Substitutions in a nanobody designed against a UPF0102 protein

The target was the UPF0102 protein SAMN05216340_11712 from Bacillota: MKNMGLWGENKAVEFLKAKNYTILARNYHSRFGEIDIIARKQNTIIFVEVKTRKNTAFGFPAEFVDYQKQQKIMKTAQLYINDNFNAEFDYRFDIIEVFHYDDNKVKFNHLKGAFEL

The starting binder was a 125-residue nanobody, numbered here sequentially along its chain: EVQLVESGGGLVQPGGSLRLSCAASRFTSSLSYMYWVRQAPGKGLEWVSEINLDGGTTKYPDSVKGRFTISRDNAKNTLYLQMNSLRPEDTAVYYCAAFDKDDDSGGGEGYTIYRGQGTLVTVSS

Predicted complex (target, then binder):
């Protein structure tokens, strides 16, 4: 149970790599919050929130990321951007839901642009 | 549903070679990516090689580049990993995996990763 968050993040990294994203950072912390994965595809930097869900939830609506959590993620992303880039990139916030079925099967729901700055 | 079964593992001396095979129950055009991962004792999963649908793009980490070759035969629904110049640190359970797009996702883009049960490779004197 306590390793399901790390398991879910590892699976999301595998998923993103299979879709030709480059992983820039994992578990990026700031005084405001944390971002699970920071990735890049072409000229877009993507900040990813990973949610591990029960397999029975696949096909049902995605779980909320509440407004306060969104604000923490966005503030943390702003610090990352200020420290690492100029205004030449596009930025996007995604949710990846990870569903464990068994040792041989994992499903994903990728919500691109789930919230905005 | 895709089922993957690995074979070809075993005991081999350093410097030796092995060829792993992965038989897929079906090799549909929707299987965009196949890859090998390994898990050494007490370690996490490590990606070892990947190949796209038509075999035109292959990728390897530095740890195996030049020694391992991935290939696929779509007519036989089979993925291969040729491992040469094996080292003790290559000892691991090797898993075949496939990435497939789902039809139903609950509002986003849905995907499935399938993985076989693995085949043990032991490189030891």
């Amino acid at each position: 149970m306590k390793n399901m968050g790390l398991w879910g993040e590892n699976k999301a990294v595998e998923f993103l790599k299979a879709k030709n994203y480059t992983i820039l950072a994992r578990n990026y912390h700031s005084r405001f919050g944390e971002i699970d994965i920071i990735a890049r595809k072409q000229n877009t930097i993507i900040f990813v929130e990973v949610k591990t869900r029960k397999n029975t939830a696949f096909g049902f609506p995605a779980e909320f990321v509440d407004y306060q959590k969104q604000q923490k993620i966005m503030k943390t992303a702003q610090l990352y951007i200020n420290d690492n880039f100029n205004a030449e990139f596009d930025y996007r916030f995604d949710i990846i839901e990870v569903f464990h079925y068994d040792d041989n099967k994992v499903k994903f729901n990728h919500l691109k642009g789930a919230f905005e700055l | 549903e895709v089922q993957l079964v690995e074979s070809g593992g075993g005991l081999v001396q350093p410097g030796g070679s092995l060829r792993l095979s992965c038989a897929a129950s079906r090799f549909t055009s929707s299987l965009s990516y196949m890859y090998w991962v390994r898990q050494a004792p007490g370690k996490g999963l490590e990606w070892v090689s990947e190949i796209n649908l038509d075999g035109g793009t292959t990728k390897y980490p530095d740890s195996v580049k030049g020694r391992f070759t991935i290939s696929r035969d779509n007519a036989k629904n089979t993925l291969y990993l040729q491992m040469n110049s094996l080292r003790p640190e290559d000892t691991a359970v090797y898993y075949c995996a496939a990435f497939d797009k789902d039809d139903d996702s609950g509002g986003g883009e849905g995907y499935t990763i399938y993985r076989g049960q693995g085949t043990l490779v032991t490189v030891s004197s």

The site combined a target helix, bearing Glu14, Phe15, Ala18 and Lys19, with a strand running from Lys105 to Lys112 and a nearby loop at Phe58. The binder's CDR3 lay along that strand, its Glu109, Tyr111 and Ile113 pairing backbone to backbone with target His110, Phe108 and Val106. All structures and effects described here were computed rather than measured.

The first design, Asp102→Asn in the binder's CDR3, was predicted to be a far weaker binder than the start. The aspartate had rested against target Phe58 and formed a salt bridge with target Lys107. Asparagine keeps the shape but drops the charge, so that pairing may have mattered, although the variant could not be placed reliably enough to tell.

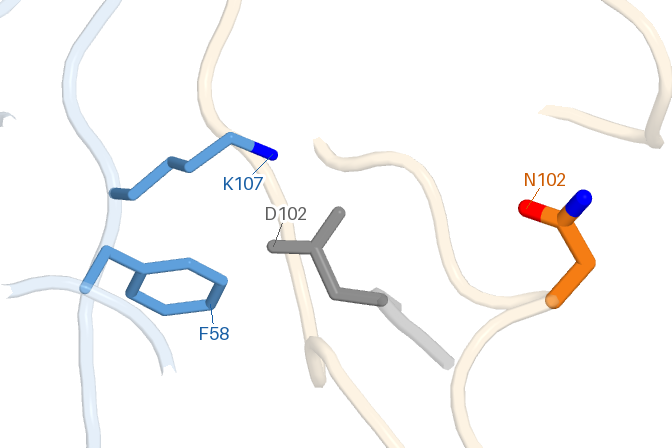
Asp102→Asn laid onto the earlier pose, with the old side chain gray, the new one orange, and target Phe58 and Lys107 blue. Throughout, dashed lines are the polar contacts of just the one model drawn; the text follows the consensus of the predictions, so the two can differ.

Gly108→Ala, further along CDR3, seemed strongly unfavorable to modelled binding. The glycine backbone had hydrogen-bonded to target Asn109, and with alanine no dependable binding mode emerged. Perhaps the loop needed a conformation, or a close approach, that even a methyl group hinders.

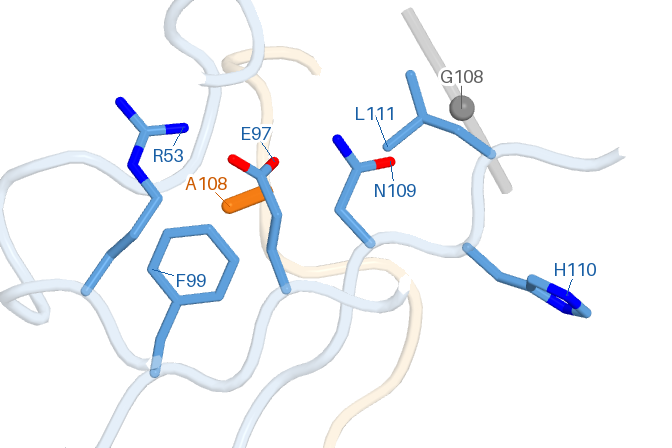
Gly108→Ala superposed on the earlier pose, near target Asn109, His110 and Leu111.

With Gly110→Ser in CDR3, predicted binding improved. The glycine had only grazed target Phe108, whereas serine lay against target Phe58 and hydrogen-bonded to Asn109. These gains apparently outweighed the loss of hydrogen bonds from binder Tyr33, Gly108 and Arg115. This became the working design.

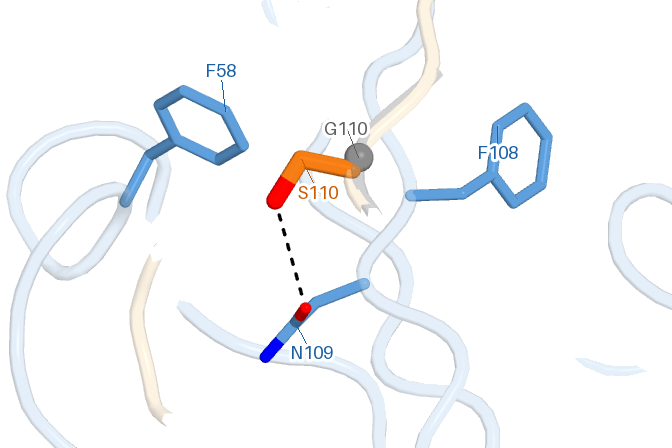
Gly110→Ser with target Phe58, Phe108 and Asn109.

According to the prediction, Gly107→Asn made the working design worse at holding the target. This CDR3 glycine had brushed target Leu111, and asparagine added only glancing contact with Ala62 and Asn109. Elsewhere, binder Arg115 regained its bond to target Asp103, but binder Gly106 lost its bond to Asn109 and Ile113 came away from target Phe15, suggesting an indirect cost.

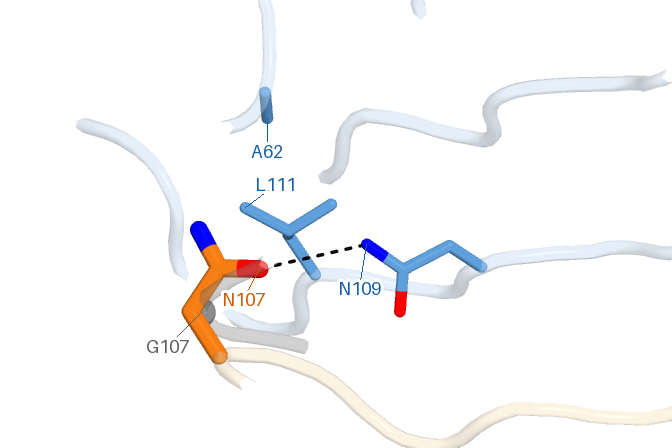
Gly107→Asn with target Ala62, Asn109 and Leu111.

Tyr33→Ala in CDR1 was expected to give a stronger binder than the working design, and was carried forward. The tyrosine had already lost its hydrogen bond to target Asn20 when Ser110 arrived, and neither it nor alanine touched the target consistently. Binder Ile113 also ceased packing against target Glu14, so the contacts did not explain the gain.

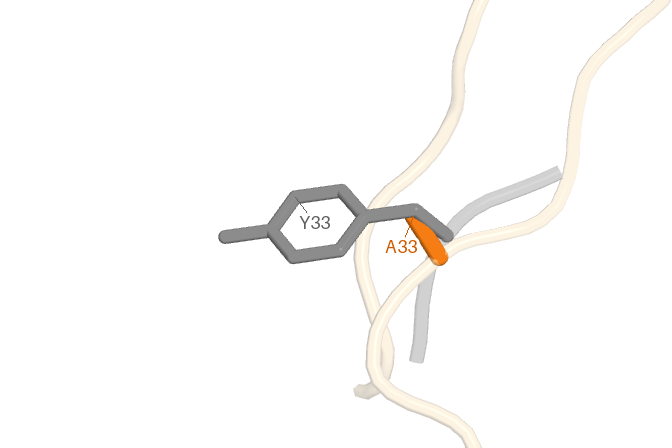
Tyr33→Ala, with no target residue near enough to draw.

Placed in the working design, Gly108→Tyr appeared highly unfavorable in the prediction. The glycine had skimmed target Asn109, His110 and Leu111, while tyrosine met target Phe108 and hydrogen-bonded to Glu14 in a shifted pose. Among the losses was the salt bridge from binder Asp102 to target Lys107. The ring probably could not fit without displacing the binder.

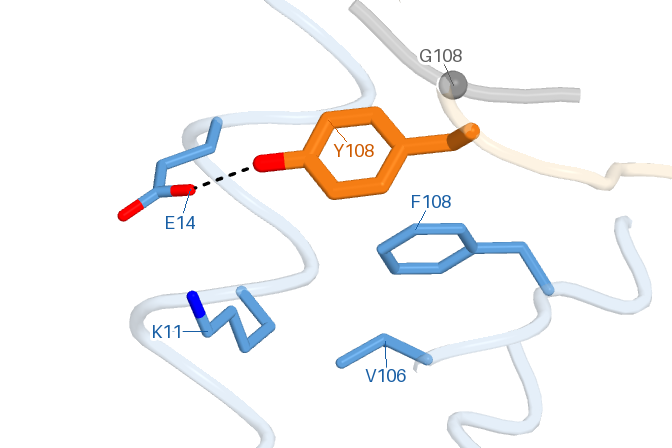
Gly108→Tyr, with the old binder laid onto the new pose beside target Glu14 and Phe108.

For Gly106→Asn in CDR3, computed binding deteriorated sharply. The glycine had made a backbone hydrogen bond with target Ala62; asparagine instead bonded to the backbone of target Phe60 and leaned on Pro61. Next door, binder Ser105 lost its contacts with target Gly59 and Asn109, so the side chain may have drawn the loop out of position.

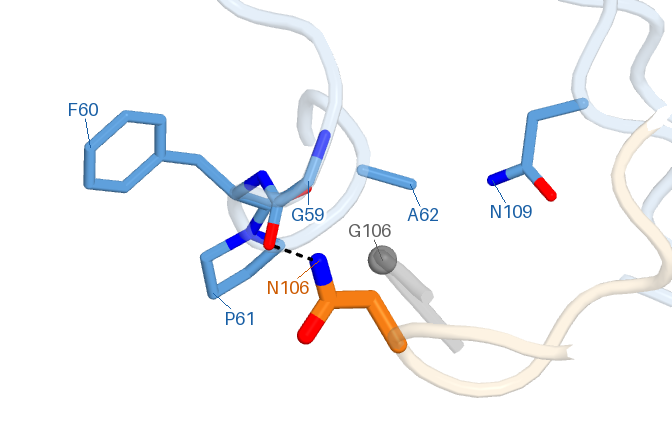
Gly106→Asn with target Gly59, Phe60, Pro61, Ala62 and Asn109.

The prediction for Glu109→Gly was a much poorer hold on the target. This CDR3 glutamate had formed salt bridges with target Lys19 and Lys112, linking helix and strand, while its backbone paired with His110. The variant had no convincing pose, plausibly because glycine removes the charge and loosens the backbone.

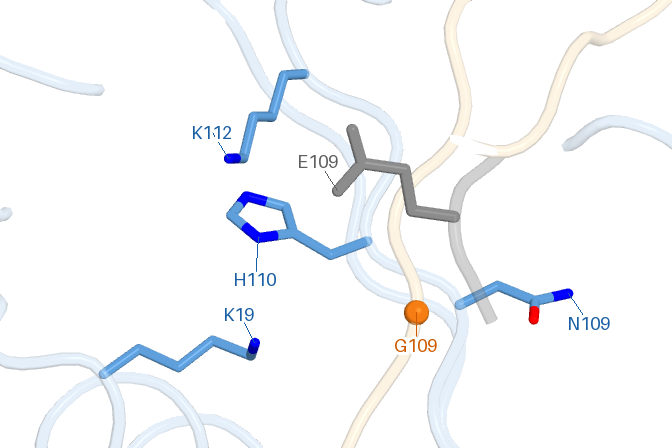
Glu109→Gly with target Lys19, His110 and Lys112.

Against the working design, Thr112→Trp in CDR3 was predicted to bind far more weakly. Threonine had nestled against target Lys105 and Lys107, hydrogen-bonding to the latter. Tryptophan lacks the hydroxyl and may be too large for that spot, though its complex was too uncertain to interpret.

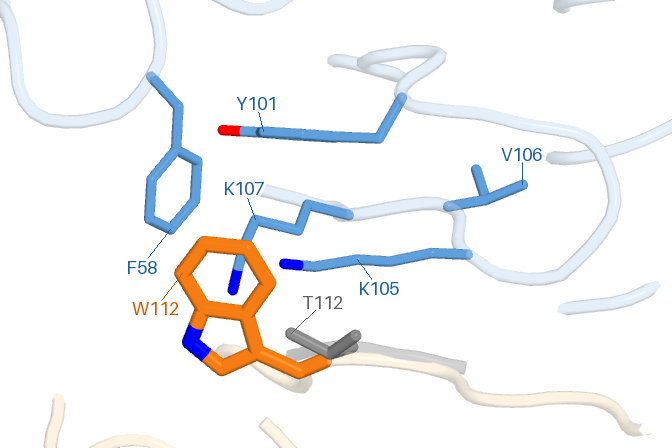
Thr112→Trp laid onto the earlier pose, near target Lys105, Val106 and Lys107.

Glu109→Ile looked very unfavorable to computed binding. The salt bridges to target Lys19 and Lys112 disappeared, and the binder took a different pose, with isoleucine against target Phe58 and its backbone paired with Phe108 and His110. Since isoleucine suits a strand well, this result and the glycine one pointed to the missing carboxylate as the likely common cause.

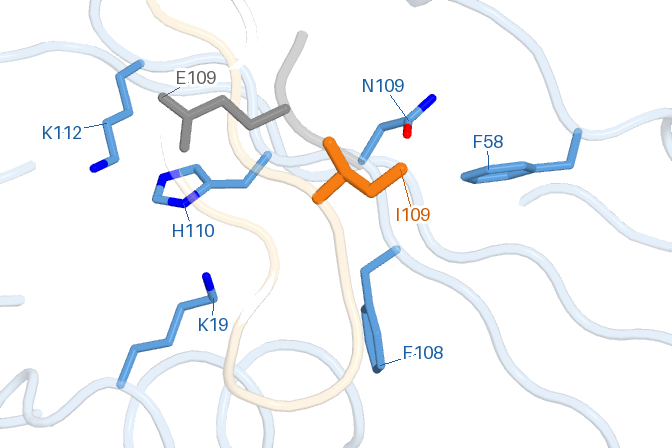
Glu109→Ile with target Lys19, Phe58, Phe108, His110 and Lys112.

With Phe99→Leu, at the start of CDR3, predicted binding improved greatly, and the substitution joined the working design. Phenylalanine had by then been touching target Phe15 and Lys19; leucine reached Ala18 as well. Binder Tyr35 and Ile113 gained packing against target Glu14, and binder Glu50 against Ala18, although contacts with target Gly59 and Asn104 were lost. The smaller hydrophobic side chain probably let the helix settle more closely onto the binder.

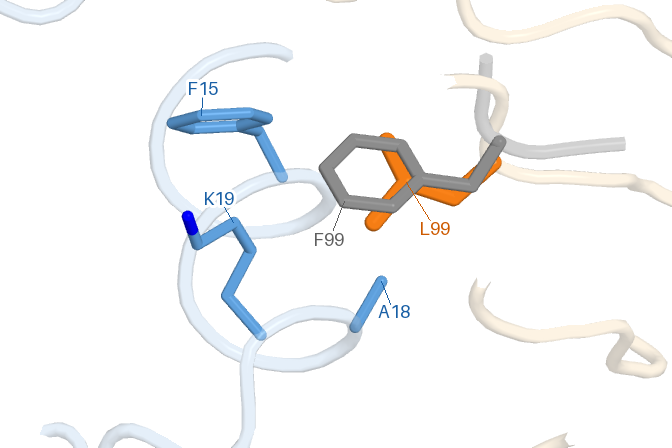
Phe99→Leu with target Phe15, Ala18 and Lys19.

As modelled, Thr112→Ile left the binder far worse at holding the target. No trustworthy pose replaced the threonine's contacts with target Lys105 and Lys107. Isoleucine preserves the branching but, like tryptophan, adds bulk and removes the hydroxyl that bonded to Lys107, and either change could have been responsible.

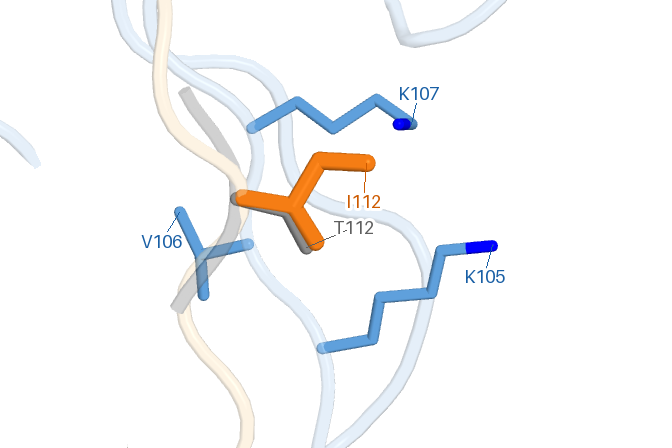
Thr112→Ile superposed on the earlier pose, with target Lys105, Val106 and Lys107.

Asn52→Gly in CDR2 was predicted to bind about as well as the working design, which kept its asparagine. That residue had hydrogen-bonded to target Asn20, whereas glycine made no lasting contact. The bond apparently contributed little, as often happens when water can substitute.

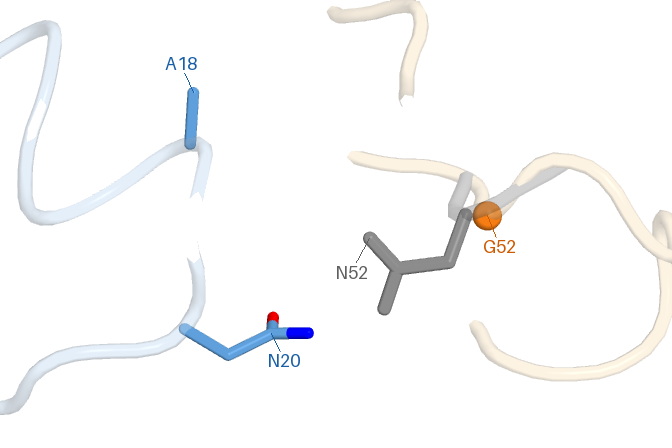
Asn52→Gly with target Ala18 and Asn20.

Tyr35→Lys in CDR1 seemed severely unfavorable to modelled binding. Tyrosine had hydrogen-bonded to target Glu14 and covered both it and Ala18. Lysine could in principle pair with the glutamate, yet the variant found no reliable placement, suggesting that charge could not replace the ring's packing and well-positioned hydroxyl.

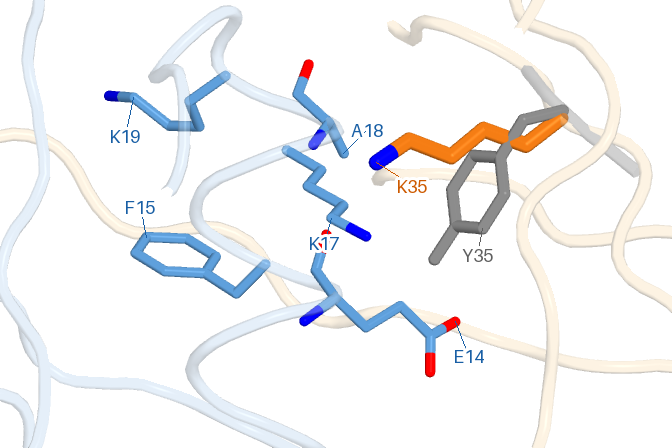
Tyr35→Lys laid onto the earlier pose, facing target Glu14 and Ala18.

For Gly108→Glu, predicted binding deteriorated. Glutamate packed against target Asn109 and Leu111, which glycine had hardly touched, but came close to the like charge of target Glu97. Binder Ser105 and Gly106 also lost their backbone bonds to Asn109. Repulsion may have contributed, but the alanine and tyrosine results suggested a broader intolerance of side chains here.

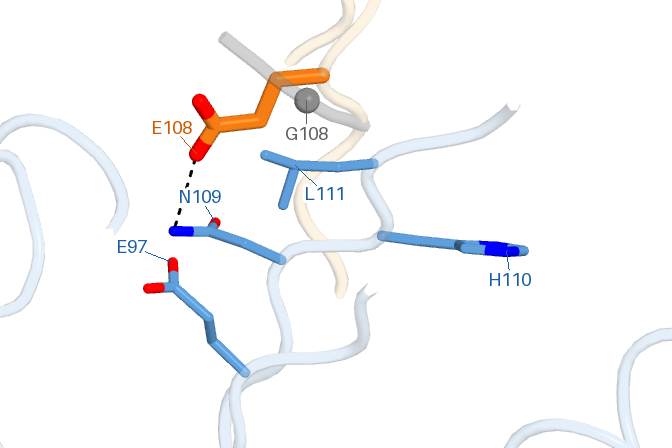
Gly108→Glu with target Glu97, Asn109 and Leu111.

According to the prediction, Ser105→Thr in CDR3 made the binder no better or worse at holding the target, and serine stayed. Threonine retained the backbone bond to target Asn109, added packing against Phe58 and Gly59, and hydrogen-bonded to the Gly59 backbone. Why these extra contacts brought no clear benefit was not evident.

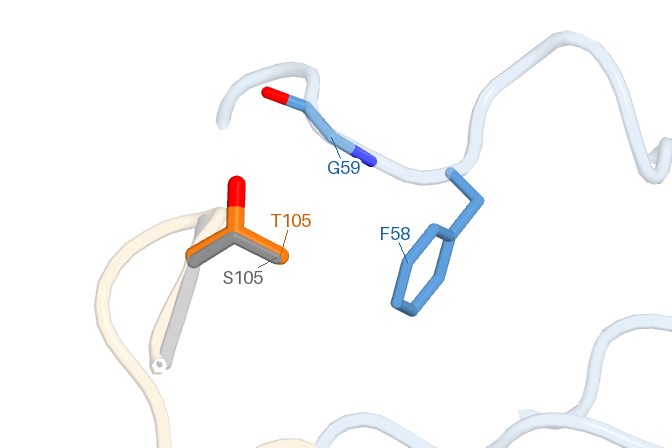
Ser105→Thr with target Phe58 and Gly59.

The best design overall carried Tyr33→Ala, Phe99→Leu and Gly110→Ser, and was predicted to bind far better than the start, with a confidently modelled interface: EVQLVESGGGLVQPGGSLRLSCAASRFTSSLSAMYWVRQAPGKGLEWVSEINLDGGTTKYPDSVKGRFTISRDNAKNTLYLQMNSLRPEDTAVYYCAALDKDDDSGGGESYTIYRGQGTLVTVSS

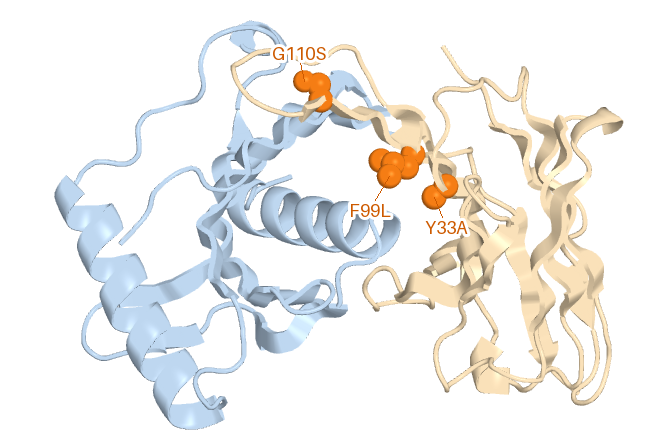
The final complex, with the target pale blue, the binder pale orange and the substituted side chains as orange spheres.

Taken together, the predictions favored a binder whose CDR3 paired with the target strand through positions 109, 111 and 113, with Tyr111 and Ile113 covering target Phe15. They favored acidic side chains at binder positions 102 and 109, facing target Lys107 and the Lys19 and Lys112 pair respectively, and small hydroxyl-bearing ones at 110 and 112, beside target Phe58 and Lys107. Against the helix, the binder did best with leucine at 99 and tyrosine at 35, while alanine at 33 helped for no visible reason.

Binder positions 52 and 105 tolerated the substitutions tried. The predictions argued against removing either acidic charge, putting a larger hydrophobic residue at 112, trading Tyr35 for lysine, or adding side chains to the glycines at 106 to 108, even where doing so created new contacts.